Substitutions in a minibinder against a glutamine amidotransferase domain-containing protein

The target was a glutamine amidotransferase domain-containing protein from Brassicaceae.

Target sequence: MKKKVLGVCFGHQLIARVKGGKVGRARKGPQLCLENITILKDAVAPENYFGEEVPTSLRIIKSHQDEVLELPENAKLLAYSSMYEVEMYSIEDNFLCIQGHPEYNGDILIDILDRVLAGGHITEDFVTTSKATLEKNEADRKFWQKTCKNFLKGQAS

Starting binder sequence: EDIAVVIVGDSFDGFEVIISVIYDTDDNRIRVYHDVDVDDDDDDGSKKLAEKIIENAIDFFVDVLLNDDQ

The two are predicted to dock like this:
């Protein structure tokens, strides 16, 4: 009986810790933004849950203050960003982990930004920049939905 | 046959939401667990945000697990 585990944001970090990696405060501060992540095409090409044509870049909503600082020994890096973060990794065919939120939409991020701003944890300039990015771009939510489905339903071989 | 597990959460200063969605293909059942830890003394807004995050995650991952193709 095979078990498929998808780790998202907190889950991405938890699985890294449990499997022997290191998690800590994000080196470049909190990430509350829509961001492009770069897909390592050679690493993901054997995996069928990314589809036949692996995109070079994907947009995902980020909401975190910690990051995976060191991957577990048997983890395979799948994606990174301009901030040099671990954005996705896999462990064998059982774990797929994503630092961003494939399930979030722009409305969720706006609510988070407004709450964190009201609490005094980020600046108005930070919020303005993040909201501007959301006005210009959308997360690749349909791609993420399909990828999550293919991985979780055992359609990846 | 197989079990699918999603562990999703958001953690920021004074705010933590963790959601587990478990799907067992043998009985075609989804189990959802969630935990909310919000440190603010006065913040009805933080609880509302946590509820929105939970509802959105459930909607997204239940759809992923139960719909055949979209």

None of these binders was made or assayed, so all structures and effects on binding are computed predictions.

Variant 1. The starting binder received Glu1Arg, Asp13Tyr and Phe15Leu. Its N-terminal Glu1 had grazed target Met1, Asp13 in a loop had hydrogen-bonded to target Gln65, and Phe15 in the second strand had rested on target Arg115. Predicted affinity rose, and all three were carried forward. Arg1 packed against target Met1 and paired its backbone with target Lys2, while Leu15 kept the Arg115 contact. Tyr13 still bonded to the target's Gln65, added a backbone hydrogen bond to Arg115, and lay against Gln65, Val116 and His121. Longer strand pairing and the ring's broader surface could each have contributed.

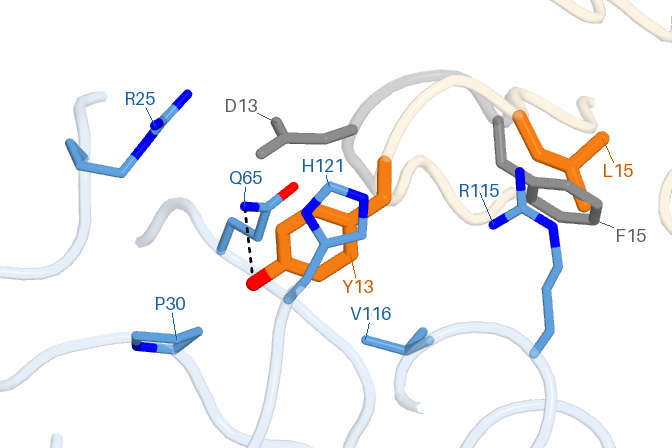
Asp13Tyr and Phe15Leu near target Gln65, Arg115, Val116 and His121, with old side chains gray, new ones orange and target residues blue. Dashes in these pictures mark polar contacts in a single prediction; the text counts only contacts that most of the models share.

Variant 2. Asp10Met, Ile18Arg and Asn56Leu came next. In the binder's first strand, Asp10 had hydrogen-bonded to target Ser63 and Tyr104; in the second, Ile18 had touched target Phe10. Asn56, on the helix, had bonded to target Arg141 and the Glu103 backbone. Predicted affinity was essentially unchanged, and none was kept. Met10 made only glancing contacts, Arg18 still met target Phe10, and Leu56 packed against target Glu103, Tyr104 and Ile108. Nonpolar packing may have offset the lost hydrogen bonds.

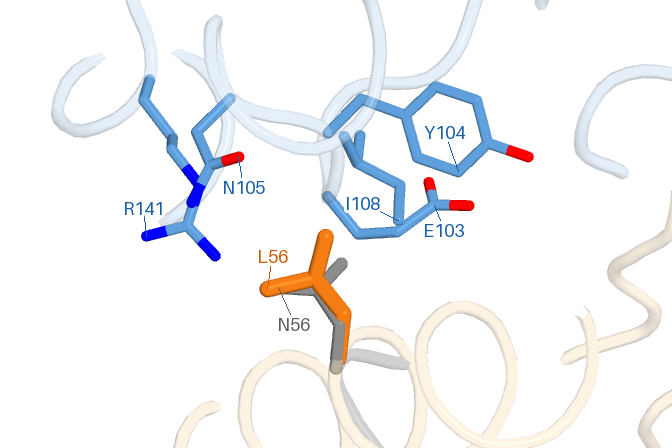
Asn56Leu beside target Glu103, Tyr104, Ile108 and Arg141.

Variant 3. Tyr13Glu replaced the ring lying on target Gln65, Val116 and His121. Near the binder's C-terminus, Asn67Ser changed a residue whose backbone bonded to target Lys149, and Asp68Pro removed a salt bridge to target Lys153. The variant scored about level with the best design so far and was set aside. Glu13 left target Val116 but held Gln65 and His121, Ser67 hydrogen-bonded to both target lysines, and Pro68 made little contact. Neither the ring nor the salt bridge appeared essential.

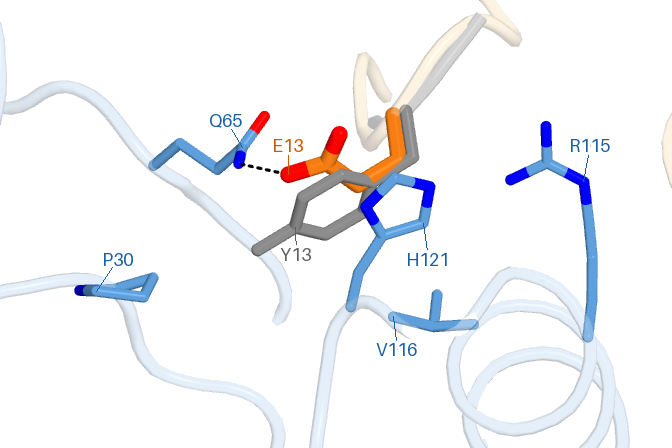
Tyr13Glu among target Gln65, Arg115, Val116 and His121.

Variant 4. Val8Asp and Gly9Asp were combined with Asp68Glu. In the first strand, binder Val8 had packed against target Val8, and Gly9 had paired its backbone with target Val8 and Phe10; Asp68 had bridged to target Lys153. This was a far poorer predicted binder and was dropped. Glu68 kept the salt bridge, but the new aspartates only brushed the target near His101, and backbone pairing was lost at Gly9 and at target Lys2. Adjacent negative charges probably suited this nonpolar stretch badly, since burying a carboxylate strips away its water.

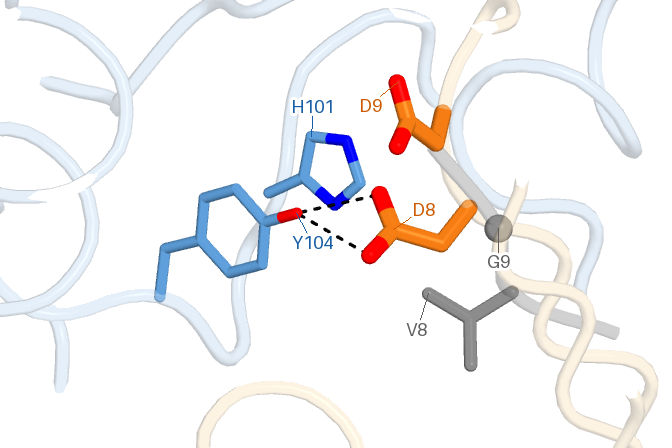
Val8Asp and Gly9Asp near target His101 and Tyr104, with the earlier binder overlaid on the new pose.

Variant 5. The substitutions were Asp2Glu, Leu15Met and Leu65Lys. Binder Asp2 had bonded to the backbone of target Lys2, Leu15 had lain on target Arg115, and Leu65, late in the helix, had packed against target Leu152 and bonded to Lys153. Predicted affinity fell sharply, so all were discarded. Glu2 shifted to target Met1, Met15 and Lys65 kept only faint contacts, and the binder's N-terminus unpaired from target Lys2. Putting a charge into a leucine-to-leucine contact was a plausible cause, though the frayed strand could also have mattered.

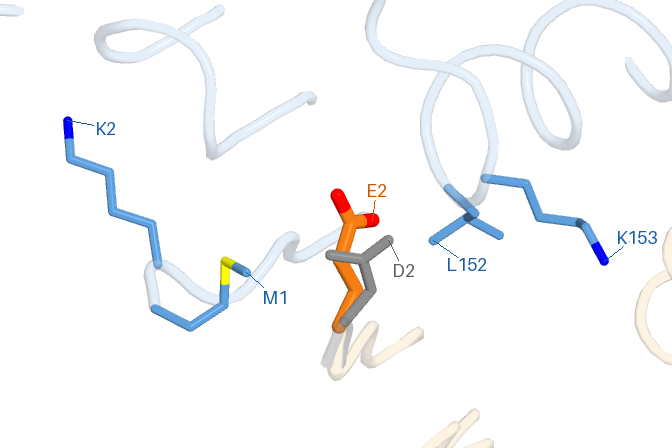
Asp2Glu with target Met1, Lys2, Leu152 and Lys153.

Variant 6. Ala4Arg and Phe12Met, both in the first strand, were tried with Asn67Ser. Ala4 had touched target Leu152, Phe12 had covered target Ile112, Arg115 and Val116, and Asn67 had bonded to target Lys149. The combination was predicted to bind more tightly and became the best design so far. Arg4 packed against target Lys4 and Leu152 and hydrogen-bonded to the backbones of Leu152 and Gly154, at the end of a target helix, where free carbonyls suit a positive side chain. Met12 kept target Ile112, and Ser67 again bonded to target Lys149 and Lys153. Arg4 was an attractive explanation, but it was never tested alone.

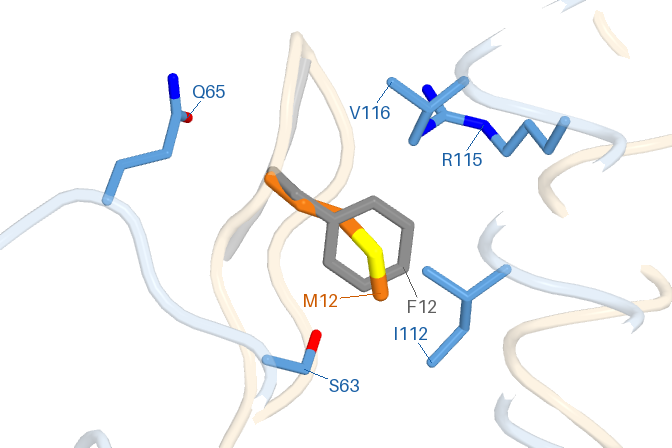
Phe12Met near target Ile112, Arg115 and Val116.

Variant 7. This variant carried Ile3Leu, Tyr13Lys and Gln70Asn. Binder Ile3 had paired with the target's N-terminal strand and touched its Met1 and Lys3, Tyr13 had lain on target Gln65, Val116 and His121, and Gln70 had no lasting contact. The prediction hardly moved, and nothing was adopted. Leu3 preserved the pairing, and Asn70 stayed free. Lys13 still reached target Gln65 and His121, and its approach to the like-charged target Arg25 brought no evident net penalty.

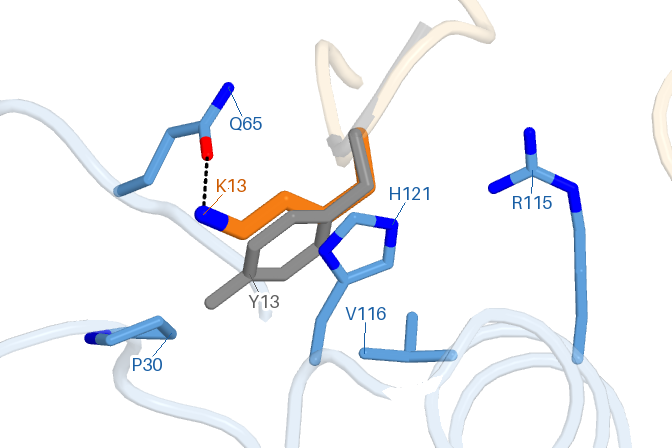
Tyr13Lys near target Gln65, Arg115, Val116 and His121.

Variant 8. Ile3Leu and Gln70Asn, at the paired strand and the free tail, were repeated with Arg29Ile, a third-strand position without steady target contact. Predicted binding was again comparable, and the best design so far stood. Leu3 lost its side-chain packing but kept its backbone bonds to target Lys2 and Lys4, suggesting that the backbone mattered more there. Ile29 stayed off the target, and Asn70 merely grazed target Lys149.

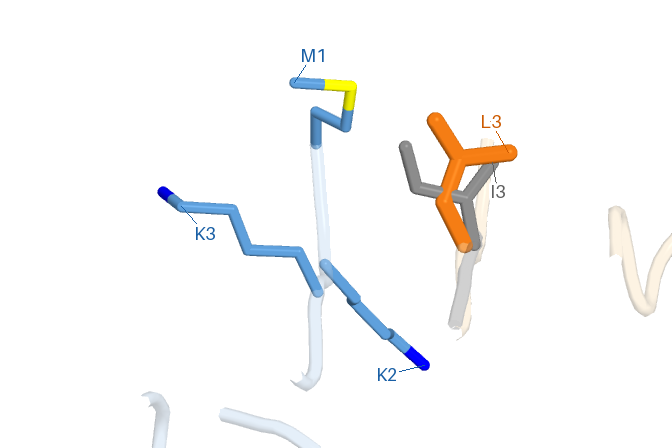
Ile3Leu alongside target Met1, Lys2 and Lys3.

Variant 9. Glu16Asp and Asp69Tyr altered binder residues that only brushed target Phe10 and Lys149, respectively, while Leu49Gln changed a helix residue packed against target Ile112 and Arg115. Together they were expected neither to help nor to hurt, and were not retained. Asp16 lost contact, and Tyr69 made a backbone bond to target Lys149. Gln49 kept the packing and hydrogen-bonded to target Asp111 and Arg115, but binder Ser46 let go of Arg115, so gains and losses may have cancelled.

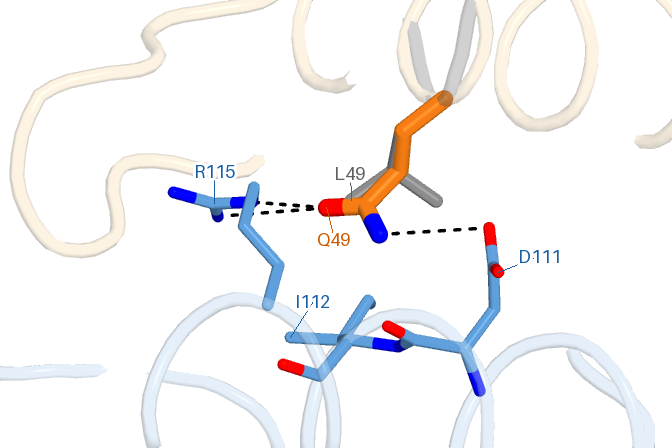
Leu49Gln against target Asp111, Ile112 and Arg115.

Variant 10. Val5Leu and Leu15Val accompanied a second Tyr13Lys. Binder Val5 had paired with target Lys4 and Leu6, Leu15 had rested on target Arg115, and Tyr13 had contacted target Gln65, Arg115, Val116 and His121. The result was inferior by the score and was rejected. Leu5 kept the same contacts, but Val15 no longer reached the target, Lys13 held only target His121, and binder Met12 lost its bond to target Arg115. Because Lys13 had been tolerated in variant 7, the shorter Val15, perhaps together with Lys13, was the likelier cause.

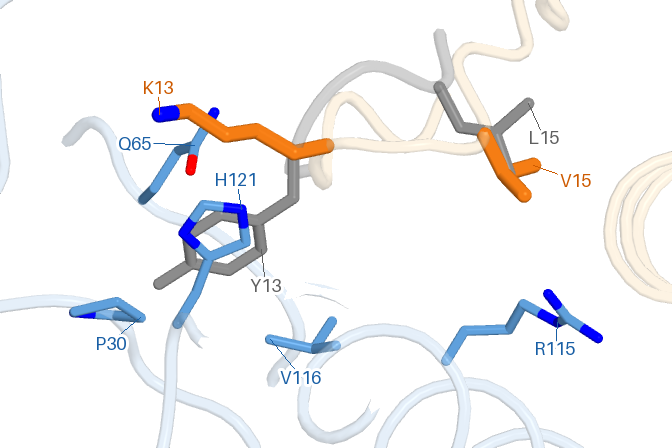
Tyr13Lys and Leu15Val near target Gln65, Arg115 and His121.

Variant 11. Arg4Ser, Gly9Thr and Asp10Glu all fell in the first strand. Arg4 had bonded to the backbones of target Leu152 and Gly154, Gly9 had paired with target Val8 and Phe10, and Asp10 had bonded to target Ser63 and Tyr104. The variant was predicted to bind much more weakly and went no further. Ser4 kept only target Leu152, and Thr9 touched target Phe10 but lost the backbone pairing, whereas Glu10 retained its partners. As in variant 4, a side chain at position 9 may have crowded the strand, although losing Arg4 could have added to the cost.

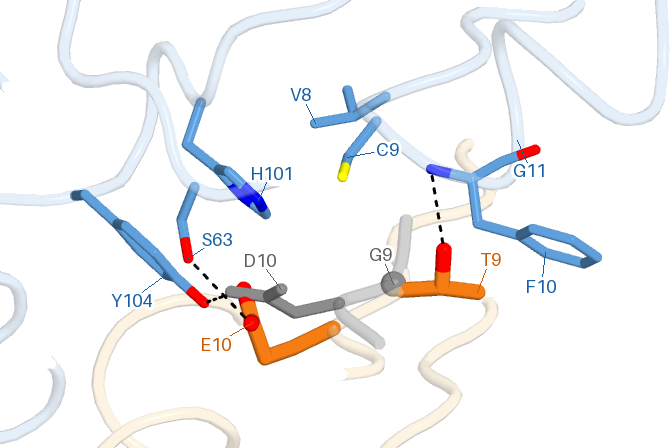
Gly9Thr and Asp10Glu near target Val8, Phe10, Ser63, His101 and Tyr104.

Variant 12. Phe60Leu and Phe61Lys were made in the helix, along with Glu16Gln. Phe60 had packed against target Pro102, Glu103, Arg141 and Gln145, and Phe61 against target Leu6 and Glu103; Glu16 had grazed target Phe10. These changes were expected to hurt badly, and none survived. Gln16 behaved as before, but Leu60 reached only target Glu103, Lys61 scarcely made contact, and binder Asp63 and Val64 lost target Gln145 and Cys148. The broad rings had probably seated this part of the helix, though their separate shares were unresolved.

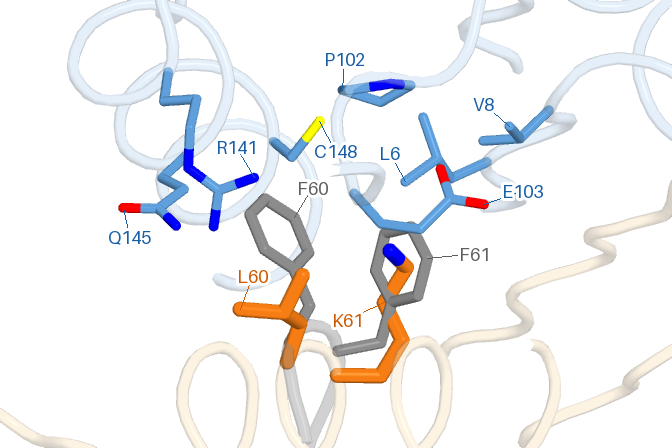
Phe60Leu and Phe61Lys facing target Leu6, Pro102, Glu103, Arg141 and Gln145.

Variant 13. Asp10Met returned with Val64Ile and Asp69Ser. Asp10 had bonded to target Ser63 and Tyr104, Val64 in the helix had packed against target Cys148 and Lys149, and Asp69 had brushed that lysine. Predicted affinity held steady, leaving the best design so far in place. Met10 and Ser69 made only light contacts. The larger Ile64 also reached target Gln145, but binder Asp63 lost its bond to that residue, possibly an even trade.

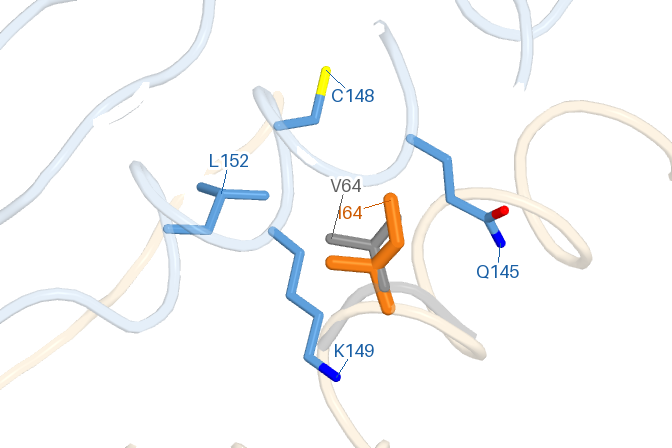
Val64Ile against target Gln145, Cys148 and Lys149.

Variant 14. Ile3Leu, Tyr13Glu and Val64Ile were combined, replacing residues that had met the target's N-terminal strand, its Gln65 and His121 region, and its Cys148 and Lys149, respectively. The variant was neither superior nor inferior by the score and was not kept. Leu3 stayed paired, Glu13 held only target Arg115 and His121, and Ile64 again gained target Gln145 as binder Asp63 lost it. All three positions seemed to allow some latitude.

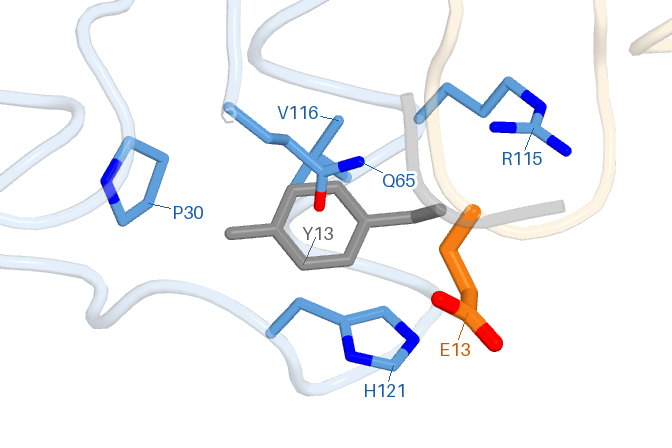
Tyr13Glu near target Gln65, Arg115 and His121.

Variant 15. The binder received Asp10Asn, Met12Leu and Asp63Pro. Asp10 had bonded to target Ser63 and Tyr104, Met12 had packed against target Ile112, and Asp63 in the helix had bonded to target Gln145. No clear change in affinity was predicted, and the substitutions were left out. Asn10 reproduced the aspartate's contacts, suggesting that the charge was dispensable. Leu12 moved to target Leu32, His64 and Gln65, and Pro63 lost contact. The contacts did not explain why a helix proline was tolerated.

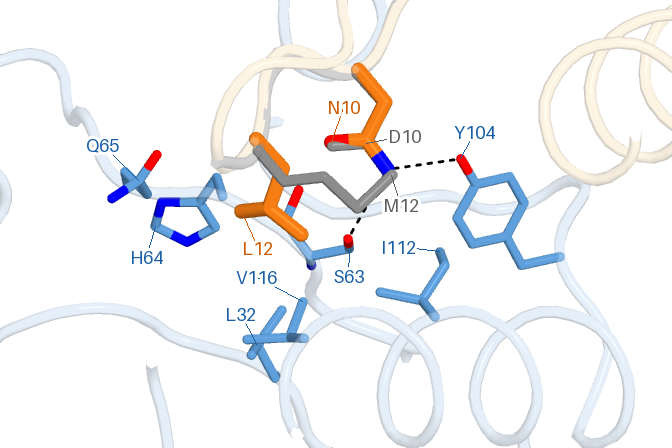
Asp10Asn and Met12Leu among target Leu32, Ser63, His64, Gln65 and Tyr104.

Variant 16. Ile3Pro, Ser46Glu and Phe60Lys were made together. Ile3 had paired with target Lys2 and Lys4, Ser46 in the helix had hydrogen-bonded to target Arg115, and Phe60 had spanned target Pro102, Glu103, Arg141 and Gln145. This proved a poorer predicted binder and was not adopted. Glu46 formed a salt bridge with target Arg115, but Pro3, lacking a backbone amide hydrogen, lost the pairing with target Lys2, as did binder Arg1. Lys60 kept only target Glu103. Either the shortened pairing or the missing ring could have outweighed the salt bridge.

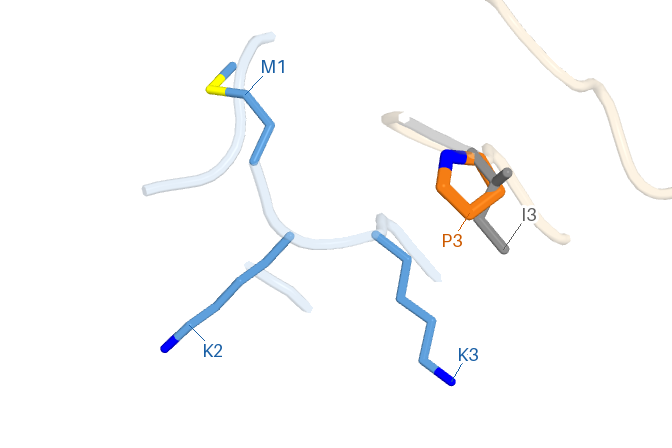
Ile3Pro beside target Met1, Lys2 and Lys3.

The best design overall was variant 6, which carried Glu1Arg, Ala4Arg, Phe12Met, Asp13Tyr, Phe15Leu and Asn67Ser. It was a better predicted binder than the starting design, and its interface was modelled with confidence.

Final binder sequence: RDIRVVIVGDSMYGLEVIISVIYDTDDNRIRVYHDVDVDDDDDDGSKKLAEKIIENAIDFFVDVLLSDDQ

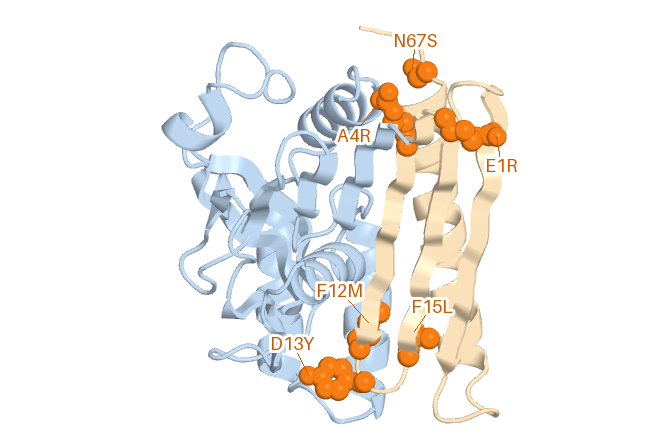
The final complex, with the target pale blue, the binder pale orange and side chains that differ from the start as orange spheres.

The predictions favored an unbroken binder strand paired with the target from Lys2 to Phe10, with nonpolar residues at binder positions 3 and 5 to 8, glycine at 9, and arginine at 4 reaching the backbones of target Leu152 and Gly154. On the binder helix, they favored rings at 60 and 61 against the target surface around Leu6, Pro102 and Glu103, valine or isoleucine at 64 against target Cys148, and leucine at 65 against target Leu152. Position 15 appeared to need enough reach to pack against target Arg115, while positions 10, 12, 13 and 49 accepted several side chains.

The changes to avoid, by the same predictions, were proline in the paired strand, any side chain at 9, charges at 8, 60, 61 or 65, and smaller residues at 4, 15 or 60. Each was seen only alongside other substitutions, so these cautions remained inferences.